Designing a nanobody against an antirestriction protein

The target is an antirestriction protein from Gammaproteobacteria: MPFIRFYKMNPLLGMAVEEAFYEFSRTVSKYDGGAWEVVVDSDDVYAVYPVSLGSLEVGHDGNYVLPIEISSRAFGVYVSLAVYNKLCWLFHDQGNDALCEVFSSMYHSLRIWMIDTTELPPAEVEHILRMID

The starting nanobody, numbered sequentially along its chain: QVQLVESGGGLVQAGGSLRLSCAASGLTSTIEVVGWFRQAPGKEREFVAAITKGGGIEYADSVKGRFTISRDNSKNTQYLQMNSLKPEDTAVYYCAAVDLYRRVPDIYGVYWGQGTQVTVSS

Modelled complex:
């Protein structure tokens, strides 16, 4: 079940985090809804992705990266990293150090996994790295 | 400062209905998630229902089919329609909200109302 880790913290927080995934996805792509599944769920590494018919075009304002098509799994890893980073900063600004640390840890663990362990094609990993930098 | 004000609690016979309301104030934008928890005497606070800004809804299994949550974003108000009430629904019902952009003392970032008593007599 996707997003389950956040629902286990608190159901309302879980619902808010899930909506953050959807909102970010709509901001950076032509994402139009659908089911989500887990890419990876191991120790502190957790990423989810929209189950779609293949790939999504990704790109956004403020980055020098041109839009390209990537697999839905690579898209999910990108969105997960972006959402964890955003939530880390939001909870930092709230003074909620516990949740900031949770999302900071999830961001860094997923980033390390993506570089060292993932089965994603190297070209997609490089594109994600450009988008998050 | 976000403030949550519940209303609509009271005493009702088993099989009856109540409608709870929760108004949020101190905001100029729509809150991400609003919902209800309840706490019966001697028990821990438990999730009842919640609804997102975008219309996503979750219910606890114990209330599915009997309770309906809704929200009016123009009034920053949410409603819990409780039908077919049972004595085990007796509890203090707490309005709850998550607003990702506001400082909250709760460890999960949840705002809490003061609660409204619902009592269901047999």
């Amino acid at each position: 079940m996707p997003f389950i880790r956040f629902y286990k913290m608190n159901p309302l927080l879980g619902m808010a985090v899930e909506e953050a995934f959807y909102e970010f996805s709509r901001t950076v792509s032509k994402y139009d809804g659908g089911a989500w599944e887990v890419v990876v769920d191991s120790d502190d590494v957790y990423a989810v992705y929209p189950v779609s018919l293949g790939s999504l075009e990704v790109g956004h304002d403020g980055n020098y990266v041109l839009p390209i098509e990537i697999s839905s799994r690579a898209f999910g890893v990108y969105v997960s990293l972006a959402v964890y980073n955003k939530l880390c900063w939001l909870f930092h600004d709230q003074g909620n150090d516990a949740l900031c640390e949770v999302f900071s840890s999830m961001y860094h663990s997923l980033r390390i996994w993506m570089i060292d362990t993932t089965e994603l094609p190297p070209a997609e990993v490089e594109h994600i790295l450009r988008m998050i930098d | 400062q976000v403030q949550l004000v519940e209303s609509g609690g009271g005493l009702v016979q088993a099989g009856g209905s109540l409608r709870l309301s929760c108004a949020a104030s101190g905001l100029t934008s729509t809150i991400e998630v609003v919902g209800w928890f309840r706490q019966a005497p001697g028990k821990e606070r438990e999730f009842v229902a919640a609804i997102t800004k975008g219309g996503g809804i979750e219910y606890a299994d114990s209330v599915k089919g009997r309770f309906t949550i809704s929200r009016d974003n123009s009034k920053n108000t949410q409603y819990l329609q409780m039908n077919s009430l049972k004595p085990e629904d007796t509890a203090v019902y707490y309005c709850a909200a998550v607003d990702l952009y506001r400082r909250v003392p709760d460890i999960y970032g949840v705002y809490w109302g003061q609660g409204t008593q619902v009592t269901v007599s047999s």

All structures and outcomes here are computed predictions, and none has been confirmed by experiment.

What does T52→I do in the binder's CDR2? Predicted binding is sharply reduced. T52 lies against the target's M15 and E19 and hydrogen bonds to E19, whereas with isoleucine the model cannot place the binder reliably. A larger side chain with no hydroxyl may sit poorly beside the glutamate, though that is hard to check without a trustworthy structure. The starting design remains the baseline.

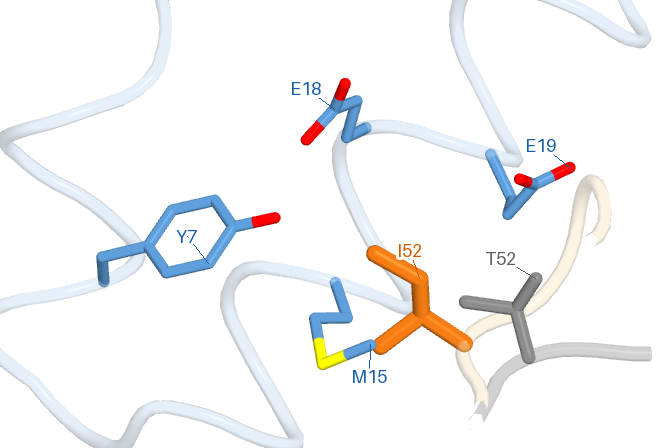
T52→I laid onto the earlier pose near target Y7, M15, E18 and E19, with the old side chain gray, the new one orange and target residues blue. Dashes in these pictures mark polar contacts in a single prediction; the discussion ignores those that don't recur across predictions.

How does V98→L fare in CDR3? It comes out ahead in the prediction and becomes the baseline. Valine touches L12 and A16 on a target helix, while the longer leucine meets L12 and L13. The binder's V110 also gains contact with L12 as its A50 loses it. The extra reach probably suits this hydrophobic patch.

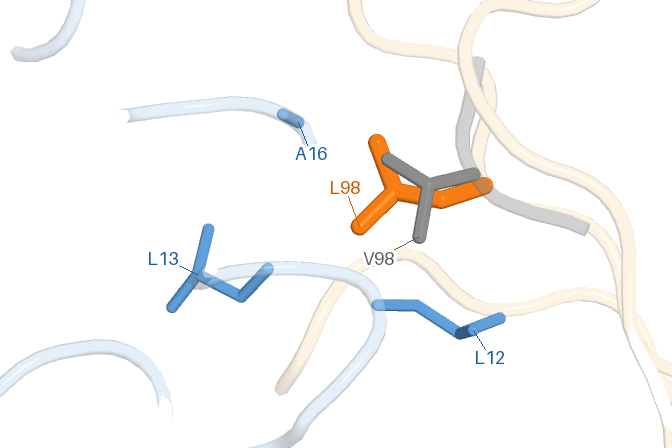
V98→L beside target L12, L13 and A16.

What about D99→N, next door in CDR3? The binder is less likely to bind, by the model, so D99 stays. Both residues hydrogen bond to the target's Q94 through their backbone, and elsewhere the binder's E58 loses touch with target Y7. These contacts do little to explain the drop. The aspartate's charge may help hold the loop in shape.

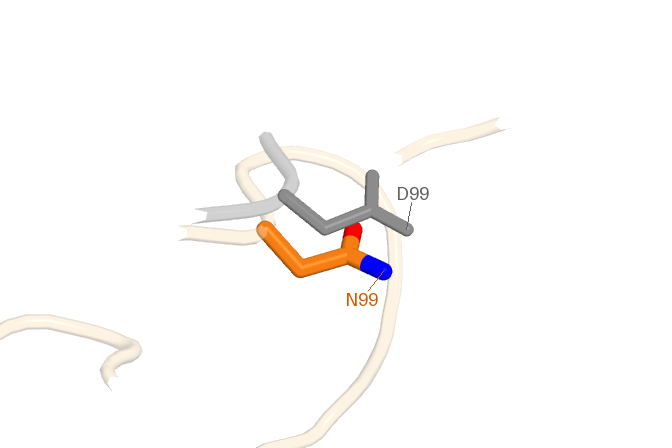
D99→N, with no target residue near enough to be drawn.

What happens with V33→T/R103→N/I107→N, one swap in CDR1 and two in CDR3? The design falls far behind in the prediction and is set aside. T33 adds a hydrogen bond to the backbone of target L12 but gives up valine's contact with A16. N103 only grazes target Q94, whose backbone the arginine bonded to, and N107 lacks isoleucine's backbone bond to N96 and its contact with A98. The binder's L100, Y101 and Y108 lose contacts too. CDR3 appears to loosen, but no single swap can be blamed.

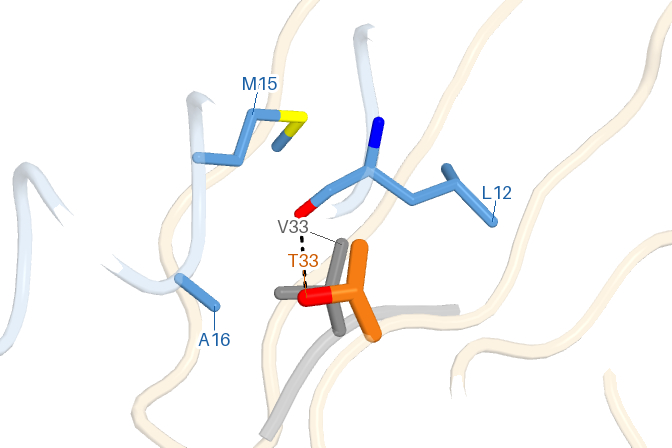
V33→T beside target L12, M15 and A16.

Does R102→L in CDR3 make a difference? Predicted binding is essentially unchanged, and the baseline keeps R102. Arginine just brushes the target's Q94, and leucine forms a backbone hydrogen bond to it. Since a charged and a hydrophobic residue do about equally well, this side chain probably contributes little.

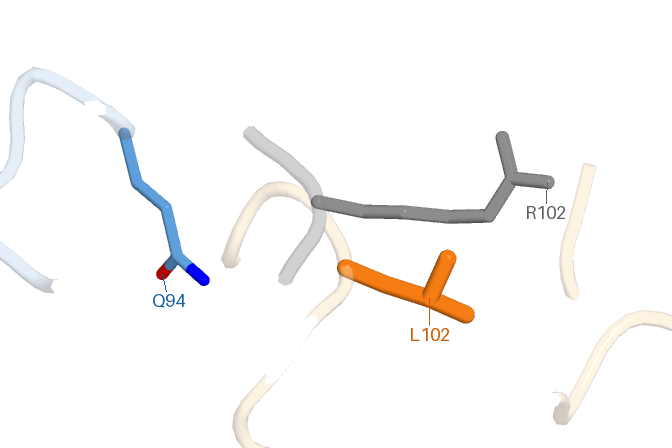
R102→L near target Q94.

How does the binder respond to L98→P? Its predicted binding is greatly reduced, so leucine stays. The binder shifts on the target, and proline meets M15, A16 and E19 in place of L12 and L13. The binder's E32 picks up target E19, Y22 and R26, while V33 loses L12 and A16 and T52 loses M15. Short and rigid, proline probably fails to anchor CDR3 at the two leucines.

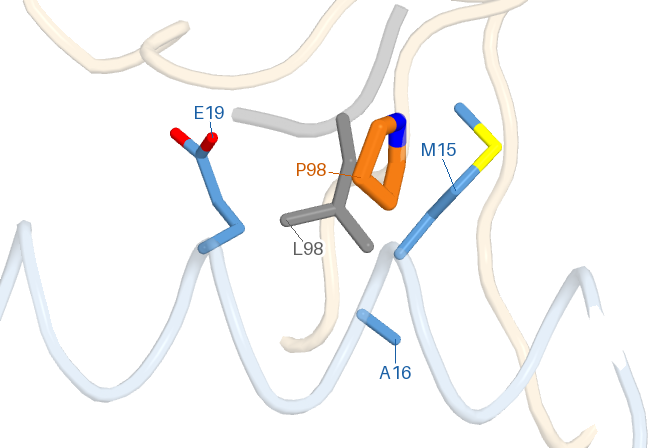
L98→P with the old binder laid onto the new pose, beside target M15, A16 and E19.

What is the effect of E58→P in CDR2? The model makes binding less likely, and the swap is dropped. Glutamate rests against the target's Y7 and M15, with its charge close to the like charge of E18. Proline keeps only M15, which the binder's F47 now also touches. Removing the possible repulsion brings no net gain, perhaps because proline strains the backbone here.

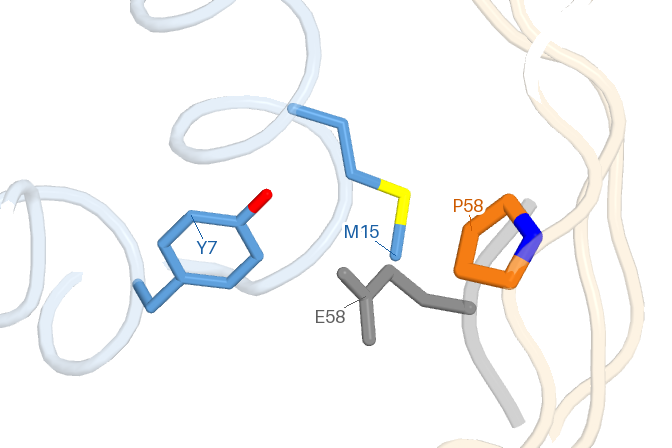
E58→P beside target Y7 and M15.

Where does L100→I/G109→N/V110→I, all in CDR3, leave the design? Predicted binding is improved, and all three swaps enter the baseline. G109 hardly reaches the target's Q94 and N96, whereas asparagine, whose amide can both donate and accept, hydrogen bonds to both. I100 keeps target L87 and the backbone bond to Q94 but loses L90 and F91, and I110 touches L12 as valine did. In the binder's CDR1, T30 gains a hydrogen bond to target E23, and I31 settles against A16 and E19. The new bonds from N109 are a plausible cause, but this step cannot separate the swaps.

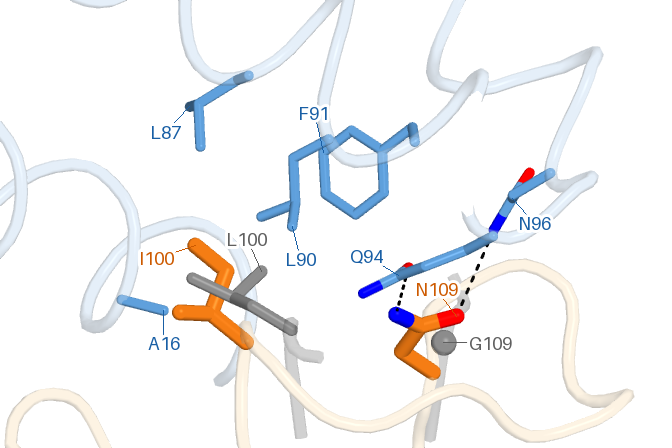
L100→I and G109→N among target A16, L87, L90, F91, Q94 and N96.

And E58→K/N109→G/I110→V, which pairs a CDR2 charge reversal with two reversions in CDR3? This comes out behind in the prediction, so the baseline stands. K58 touches the target's Y7 and M15 as glutamate did, and V110 still meets L12. Glycine, with no side chain, loses the bonds to Q94 and N96, and the new CDR1 contacts go too. That fits a useful role for N109, although the other swaps may share the blame.

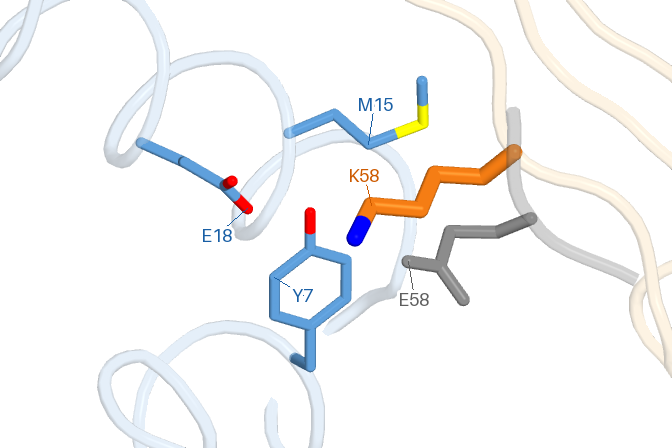
E58→K near target Y7, M15 and E18.

What comes of Y101→R in CDR3? The prediction is about level, and Y101 is kept. Tyrosine leans on the target's L90, while arginine only skims L90 and Q94. The binder's I100 moves into contact with L90, which may make up for the lost ring.

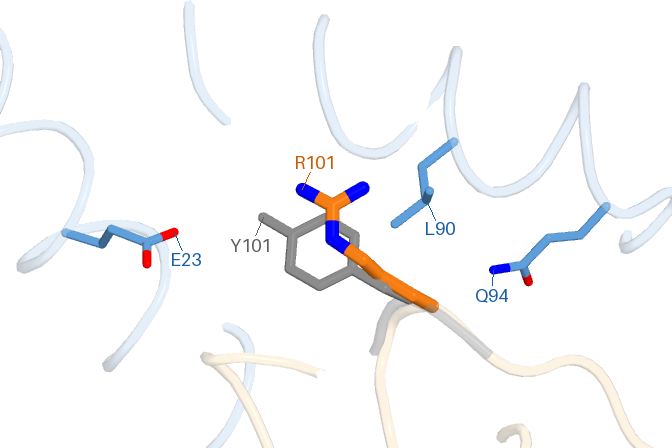
Y101→R near target E23, L90 and Q94.

How does that swap behave within T28→V/Y101→R/I107→P? Predicted binding holds steady, and none of the three is adopted. Position 28 in CDR1 has no lasting target contact either way, and R101 again grazes target L90 and Q94. In CDR3, P107 loses A98 but preserves the backbone bond to N96. The binder's T30 loses its bond to target E23 and I31 loses A16 and E19, while T52 bonds to E19 and I100 reaches F91. Those CDR1 contacts therefore seem replaceable.

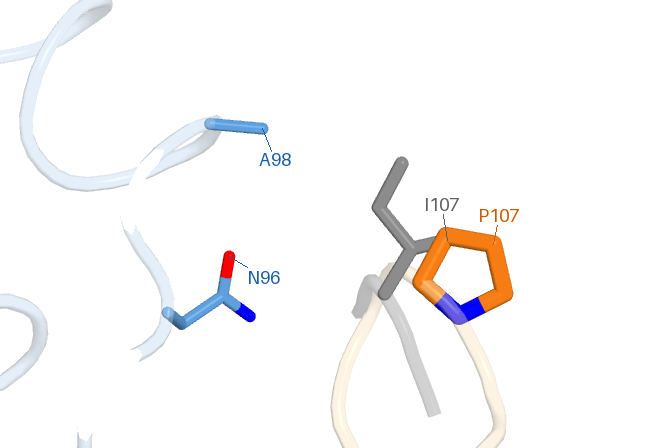
I107→P beside target N96 and A98.

What does N109→Y bring to CDR3? The binder becomes much less likely to bind, by the model, and asparagine stays. Tyrosine trades the hydrogen bonds to target Q94 and N96 for contact with F91 and L99. The binder's I100 also loses L87, and T30 and I31 lose E23. The ring probably both forfeits the polar pairing and crowds its neighbors out of position.

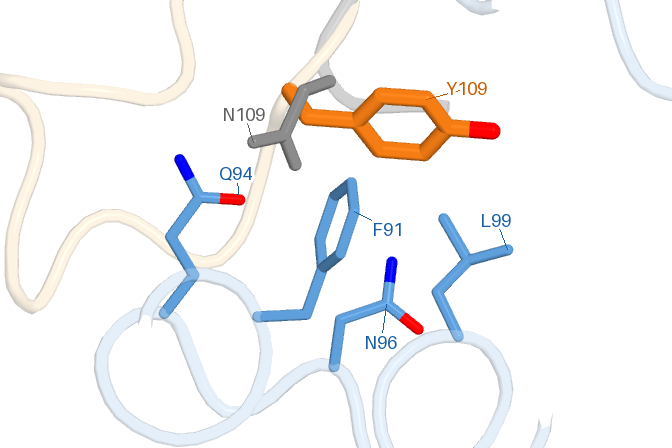
N109→Y among target F91, Q94, N96 and L99.

How does E58→N compare in CDR2? Predicted binding is much the same, so the baseline keeps glutamate. Asparagine holds on to the target's M15 and lets go of Y7. Neither the negative charge nor the Y7 contact looks essential, which suggests that the earlier proline suffered from its backbone constraints more than from losing Y7.

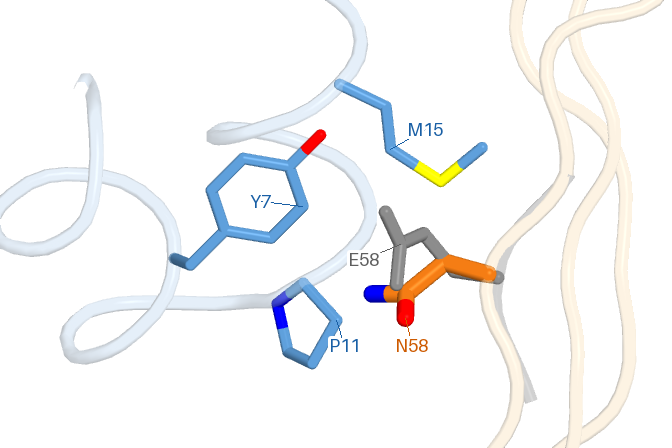
E58→N near target Y7, P11 and M15.

Does K53→R, also in CDR2, change anything? It leaves predicted binding about where it was and is not carried forward. Neither residue makes a stable contact with the target, and both are positively charged, so the interface has little to register.

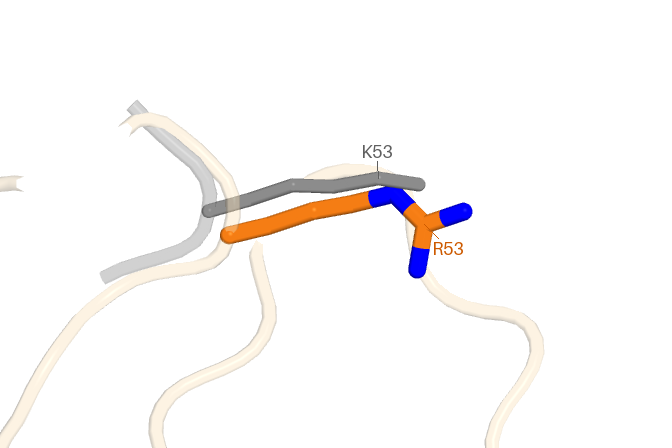
K53→R, with no target residue within drawing range.

What does I107→P do alone? It roughly ties with the baseline in the prediction, and isoleucine remains. Contact with the target's A98 disappears, but the backbone hydrogen bond to N96 survives. Backbone placement may matter more than the side chain here, which would also fit the loss of that bond in the earlier design containing N107.

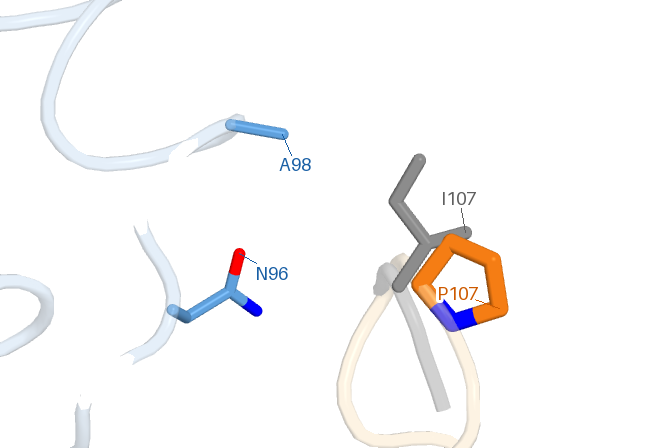
I107→P on its own, next to target N96 and A98.

What is the result of T28→V/E58→N/Y101→R, spread over the three CDRs? Predicted binding is effectively unchanged, as is the baseline. V28 stays clear of the target, N58 keeps M15 without Y7, and R101 lightly touches L90 and Q94. Once more the binder's T30 and I31 give up contacts while T52 bonds to target E19 and I100 meets F91. These positions appear tolerant even in combination.

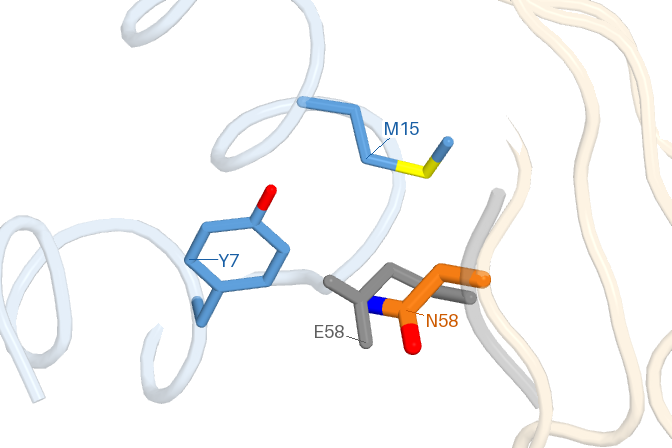
E58→N beside target Y7 and M15.

The best design overall carries V98→L/L100→I/G109→N/V110→I. It comes out ahead of the start in the prediction, and its interface is modelled with confidence.

Its sequence is: QVQLVESGGGLVQAGGSLRLSCAASGLTSTIEVVGWFRQAPGKEREFVAAITKGGGIEYADSVKGRFTISRDNSKNTQYLQMNSLKPEDTAVYYCAALDIYRRVPDIYNIYWGQGTQVTVSS

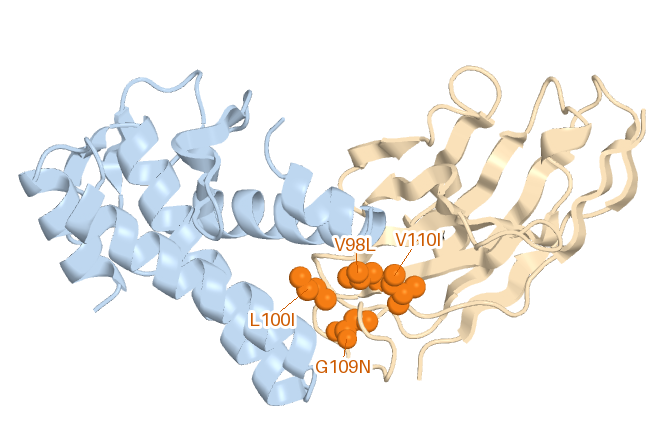
The whole final complex, with the target pale blue, the binder pale orange and the side chains that differ from the start as orange spheres.

For this target, the predictions favor hydrophobic cover over the helix bearing P11, L12, L13, M15 and A16. The binder supplies it with V33, F37, F47, A50, L98, Y108 and I110, and the clearest single gain is leucine at 98, long enough to reach target L13. Beside target M15 and E19, the small polar threonine at binder position 52 is preferred to isoleucine, even though its hydrogen bond comes and goes.

Around the target's Q94 and N96, the predictions favor hydrogen bonds: from a compact amide at binder position 109, from R103, and from the backbone at 100 and 107, with an aliphatic residue at 100 against target L87. Aspartate is preferred to asparagine at binder position 99, for reasons that remain unclear. Binder positions 28, 53, 101 and 102 accept the swaps tried, as do 58 for asparagine and 107 for proline. The changes to avoid, by the model, are proline at 58 or 98, isoleucine at 52, a bulky ring at 109, and the combination V33→T/R103→N/I107→N.